A minibinder against a bacterial HTH MerR-type domain-containing protein

The binder covers a mostly helical surface of a bacterial HTH MerR-type domain-containing protein, where a strip of leucine, methionine and phenylalanine side chains lies next to a patch of lysines, arginine and glutamates. The binder has 75 residues and faces this surface mainly with its second and third helices. All structures and outcomes described here are computed predictions, not laboratory measurements.

Target sequence: MEKRNEDYSALLDVELLKKLVVGIGEVSRITGIPIRKIRYWEEKGIIQSQKDKEGTTRRYDYMNIKKILLIQEMLEEGFTLEASVKKVEKRLLTLNDMFKNLSNHLEDKSSNSEEK

Starting binder sequence: SVLDLAEEVLGVIDRAIAVGDAKGIGLRPALEKAKEEVREVAEEAARSPNPEAYRKEFEELKEDFEMILSIARAL

Structure prediction before any mutation:
């Protein structure tokens, strides 16, 4: 449970999370949701896989997995699917905006914009 | 309590706002919106016959904003 000596670990986690894509089988194992339900949610537009050319496995990034987990938790607590989706989408849009702003700031520092 | 946890989330967001402002990171608009959303969820929880249904949501929000705060401090 030791933290590394660098505050940078959270930034590396953001970049790693952007690259973390898994197939539907892994999503099902992570979330506990049957594959058919995951496909149904995708069909309804609740989640969006990253689509490769024909025959390529549907891939799901971190934000999709987090969305599924949050929706499932709300369903288990008794919220409707529609209400759960709306709440989660609103929350994730805000989070995504924050990650973009942090990434942009990091790029600005790399381009030497802070040097005097 | 669940409402105490919501206050903790708001506190983390406030600290992230302060750090972002101090370092010139454009986080304030998104974080102010996040505070409003957390308050709305807290009001919903306070009116709910089962406020404990909201505990896990607040725990996860706290983790998310603690991560944002940590990143902002590192920049």
């Amino acid at each position: 449970m030791e933290k590394r000596n660098e505050d940078y670990s959270a930034l590396l986690d953001v970049e790693l999370l952007k690259k973390l894509v898994v197939g539907i089988g892994e999503v099902s194992r992570i979330t506990g949701i049957p594959i058919r339900k995951i496909r149904y949610w995708e069909e309804k537009g609740i989640i969006q896989s990253q689509k490769d050319k024909e025959g390529t496995t549907r891939r799901y990034d971190y934000m999709n997995i987090k969305k599924i987990l949050l929706i499932q938790e709300m369903l288990e607590e008794g919220f409707t699917l529609e209400a759960s989706v709306k709440k989660v989408e609103k929350r994730l849009l805000t989070l995504n905006d924050m990650f973009k702003n942090l990434s942009n700031h990091l790029e600005d520092k790399s381009s030497n914009s802070e040097e005097k | 309590s669940v409402l105490d946890l919501a206050e903790e989330v708001l506190g983390v967001i406030d600290r992230a706002i302060a750090v972002g402002d101090a370092k010139g990171i454009g986080l304030r608009p998104a974080l102010e919106k996040a505070k409003e959303e957390v308050r709305e969820v807290a009001e919903e929880a306070a009116r709910s016959p089962n406020p404990e249904a909201y505990r896990k949501e607040f725990e996860e929000l706290k983790e998310d904003f603690e991560m944002i705060l940590s990143i902002a401090r590192a920049l």

Each variant is made from the incumbent, the best design so far, and compared with it. Substitutions carry forward only when a variant becomes the incumbent.

With E37→I in helix 2, computed binding goes down sharply. The glutamate lies against target K90 and hydrogen-bonds to target T94, whereas the variant cannot be placed reliably. Isoleucine has no polar tip, which probably makes it a poor partner for these residues.

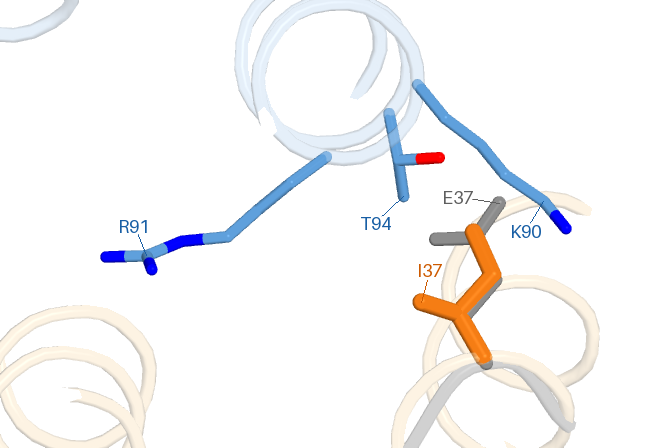
E37→I overlaid on the incumbent's pose, with the old side chain gray, the new one orange and target K90, R91 and T94 blue. Here and below, any dashes link polar atoms that lie close in one sampled model; only those that persist from model to model count as bonds in the text.

The helix 3 pair M67→D and A72→V makes the modelled interface deteriorate greatly. Binder M67 rests on target F99, and A72 grazes target L102. A charge beside an aromatic ring could be costly, as could added bulk, but the variant's position is uncertain and the effects cannot be separated.

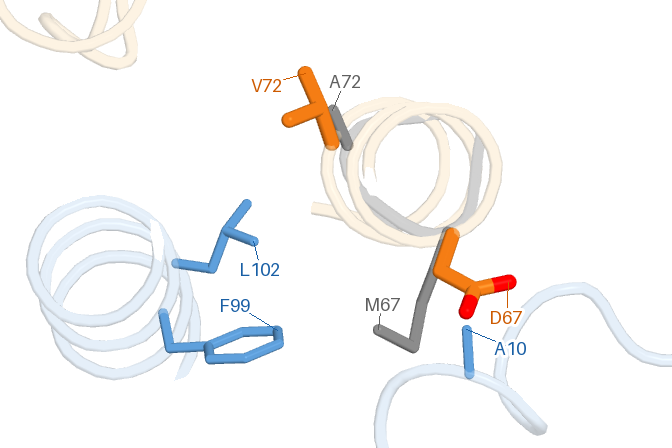
M67→D and A72→V overlaid on the incumbent's pose, with target A10, F99 and L102.

Y54→I, also in helix 3, sends computed binding far down. The tyrosine sits against F79 in a target loop. No dependable pose emerges with isoleucine, whose shorter, branched side chain may be unable to replace a contact between rings.

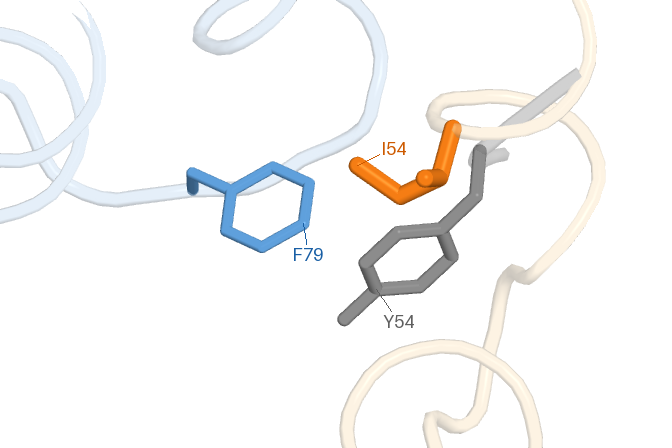
Y54→I superimposed on the incumbent's pose, beside target F79.

When E60→D in helix 3 accompanies L75→Q at the binder's C-terminus, computed binding goes down. Binder E60 forms a salt bridge with target R91, near the like charge of target E73. Binder L75 nestles against target L11, H105 and L106, and its backbone hydrogen-bonds to target K109. The new contacts are uncertain, and either the shorter acid or the polar amide could be responsible.

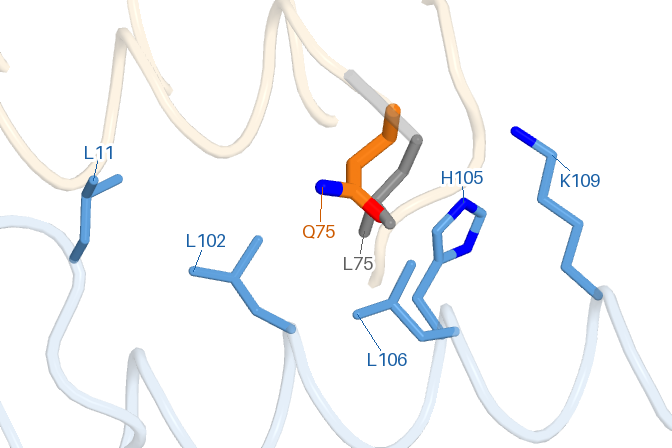
L75→Q with target L11, L102, H105, L106 and K109.

The modelled interface deteriorates severely with L27→E in helix 2. The leucine meets target M98 and L102 on the hydrophobic strip. Burying a carboxylate there would strip it of water, which may explain why the variant finds no convincing placement.

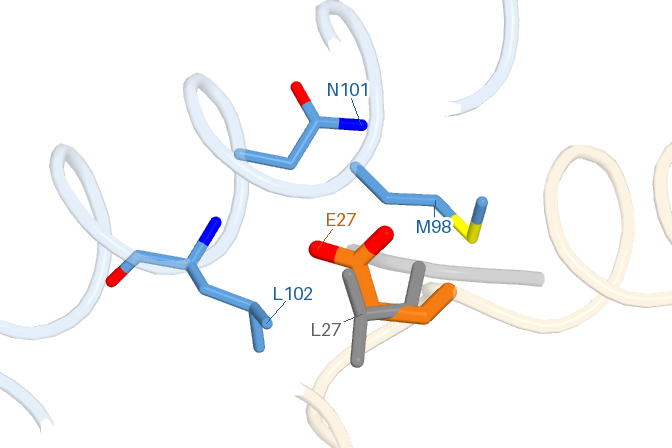
L27→E with target M98, N101 and L102.

L75→A brings computed binding down steeply. The complex is not modelled reliably, but a lone methyl group presumably cannot span target L11, H105 and L106 as leucine does.

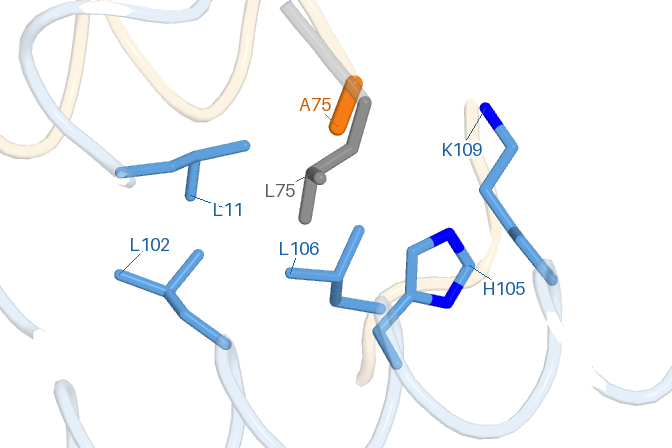
L75→A overlaid on the incumbent's pose, with target L11, L102, H105, L106 and K109.

After A30→Y in helix 2, the modelled interface deteriorates markedly. The alanine just brushes target T94, D97 and M98. Tyrosine may be too large for that gap, though there is no trustworthy pose to confirm a clash.

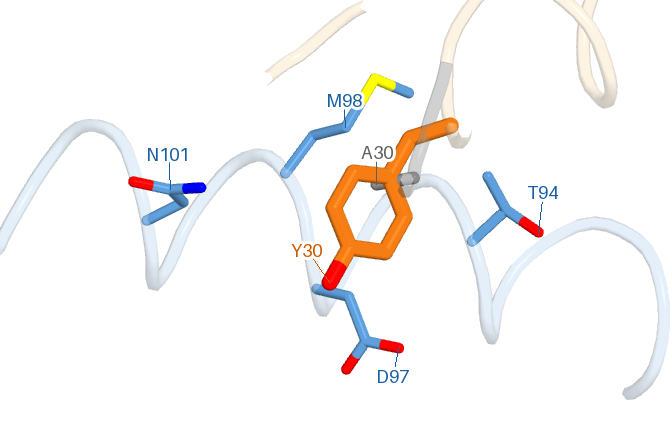
A30→Y with target T94, D97, M98 and N101.

Computed binding goes far down with E44→R in helix 2. The glutamate forms a salt bridge with target K87. The variant's placement is unresolved, but reversing the charge likely turns attraction into repulsion.

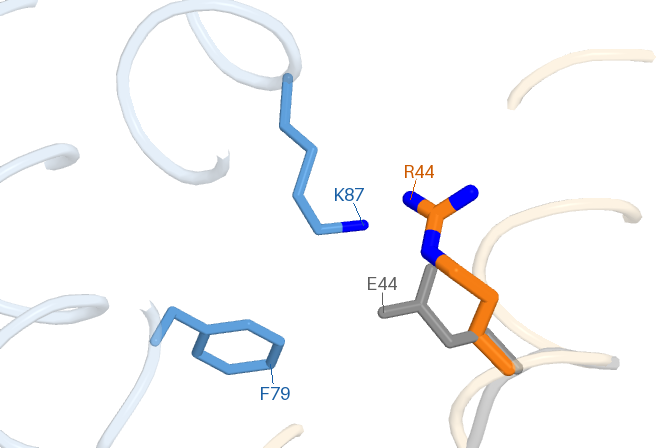
E44→R superimposed on the incumbent's pose, with target F79 and K87.

E37→Q causes the modelled interface to deteriorate greatly. Glutamine is about the size of glutamate and could still hydrogen-bond to target T94, yet no reliable pose results. Together with the isoleucine variant, this suggests that the negative charge near target K90 matters.

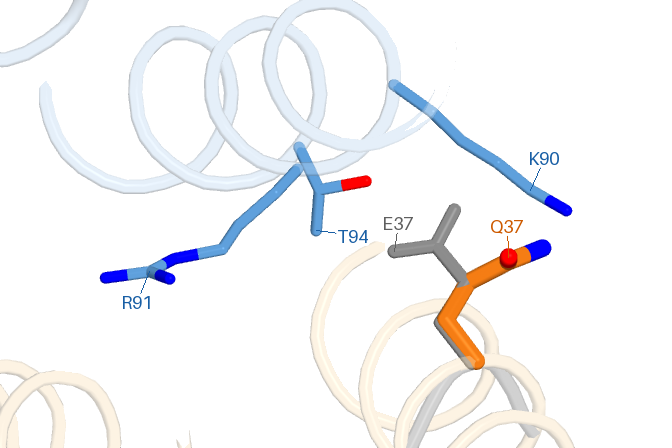
E37→Q overlaid on the incumbent's pose, with target K90, R91 and T94.

With L75→F, computed binding goes down heavily. The ring is hydrophobic, but its contacts cannot be established. Since alanine also fares poorly, the site formed by target L11, H105 and L106 seems to favor leucine's particular size and shape.

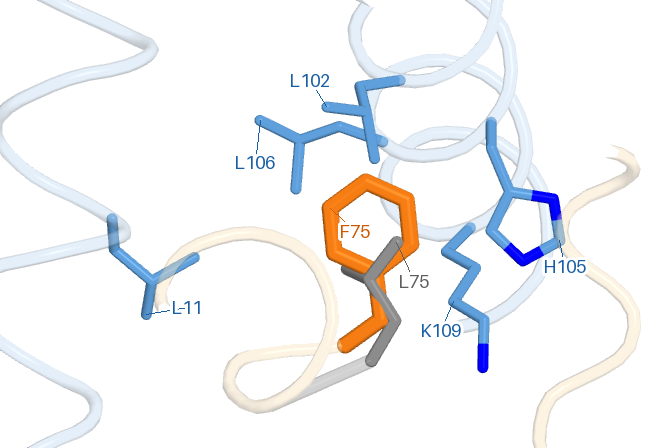
L75→F with target L11, L102, H105, L106 and K109.

F65→H in helix 3 improves the modelled interface, and this variant becomes the incumbent. Histidine leans on target M98 just as phenylalanine does, while binder A53 loses its close contact with target E77. A smaller, more polar ring may suit this spot, but the contacts do not explain the gain.

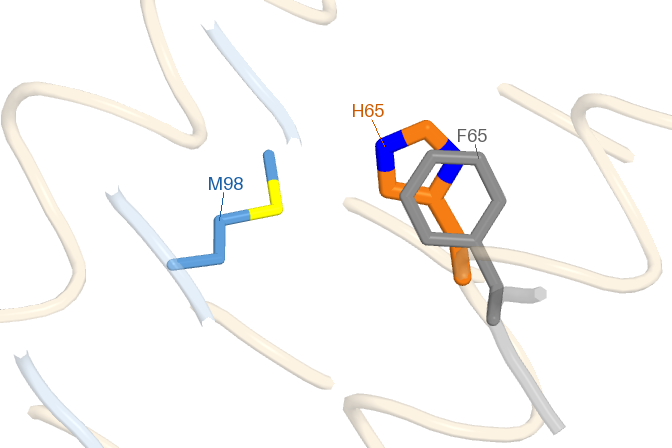
F65→H beside target M98.

A53→H in helix 3 leaves computed binding essentially unchanged, so the incumbent stays. Either side chain only skims target E77 and F79, which suggests a peripheral position. Binder K56 gains contact with target E77, and binder L75 with target L11, to no evident benefit.

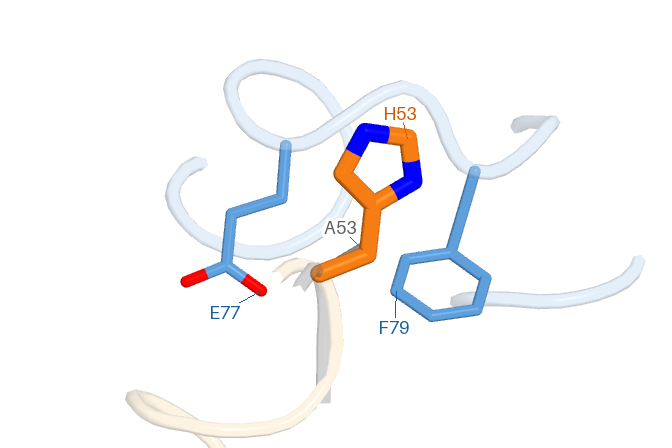
A53→H with target E77 and F79.

Combining A30→V in helix 2 with L61→D in helix 3 takes computed binding down. Valine keeps the contact that the incumbent's alanine has with target M98 and adds target D97. Leucine at 61 lies along target R91, whereas aspartate hardly reaches it despite the complementary charge. Lost packing is a plausible cause, but so is crowding at 30.

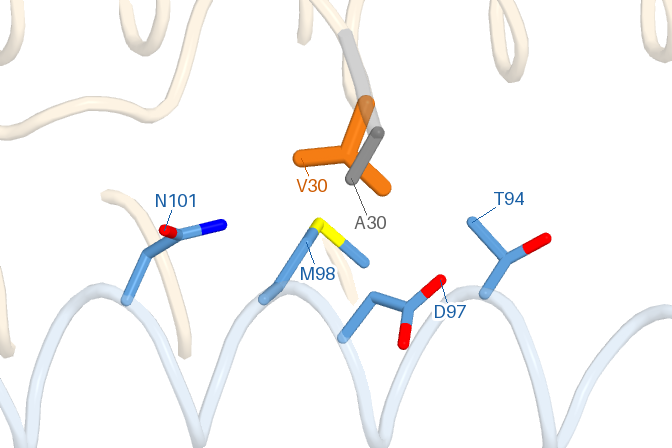
A30→V with target T94, D97, M98 and N101.

The modelled interface deteriorates with D64→Q in helix 3. The incumbent's aspartate presses against target L95, while glutamine makes only glancing contact with target K66, R91 and L95. Binder I68 also loses target L95, and E37 its hydrogen bond to target T94. New contacts from binder I25 to target N101 and from S70 to target D7 apparently do not compensate. A short acid probably fits better beside these basic residues.

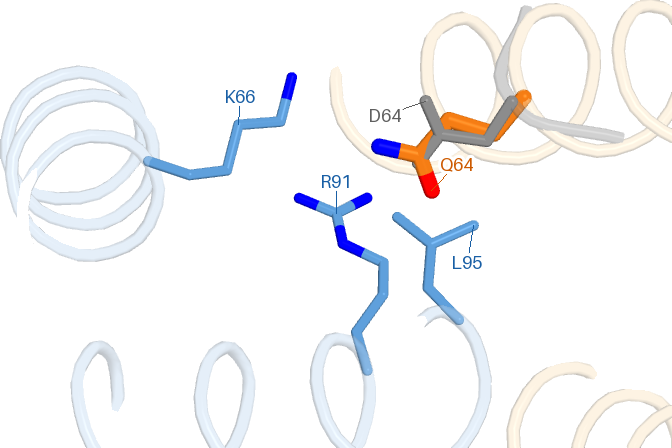
D64→Q with target K66, R91 and L95.

Computed binding goes up with V41→S in helix 2, giving a new incumbent that also carries H65. Valine scarcely meets target K87, but the serine hydroxyl hydrogen-bonds to it, a possible source of the gain. Elsewhere, binder K33 settles against target T94, while E37 loses its hydrogen bond to that threonine and E40 its salt bridge with target K90.

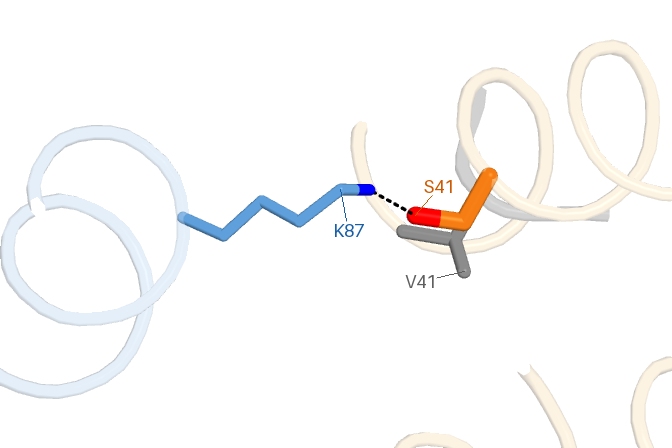
V41→S beside target K87.

With S41→V and E60→S together, the modelled interface improves and the variant takes over as incumbent. The restored valine gives up the hydrogen bond to target K87. Serine at 60 replaces the salt bridge to target R91 with side-chain and backbone hydrogen bonds, and removes a negative charge near target E73. Binder E37 and E40 regain their bonds to target T94 and K90, E57 gains contact with target M74, and A53 loses target F79. This design differs from the earlier F65→H incumbent only at 60, so its advantage over that design points to the serine, perhaps through relief of repulsion.

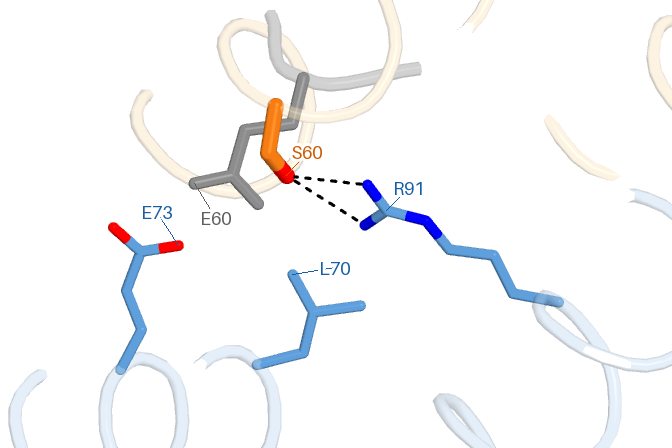
E60→S with target L70, E73 and R91.

That variant is the best overall. It differs from the start by E60→S and F65→H, its computed binding is far higher, and its interface is predicted with confidence.

Final binder sequence: SVLDLAEEVLGVIDRAIAVGDAKGIGLRPALEKAKEEVREVAEEAARSPNPEAYRKEFESLKEDHEMILSIARAL

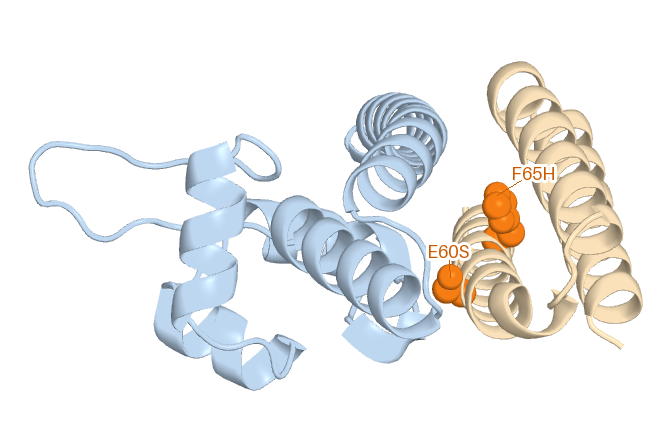
The final complex, with the target pale blue, the binder pale orange and the side chains changed by E60→S and F65→H as orange spheres.

The predictions favor a binder that covers the target's hydrophobic strip with well-fitted nonpolar side chains. Binder L27, M67 and I68 together cover target L95, M98, F99 and L102, and leucine at 75 suits target L11, H105 and L106. Tyrosine is preferred to isoleucine at 54 against target F79, and histidine to phenylalanine at 65 against target M98.

On the charged patch, the predictions favor acids at binder 37, 44 and 64, facing target K90, K87 and the K66 and R91 pair respectively, and a small, neutral hydrogen-bonding residue at 60. They disfavor a charge at 27, a bulky ring at 30, neutralizing 37 or 64, reversing the charge at 44, and shrinking or enlarging the leucine at 75.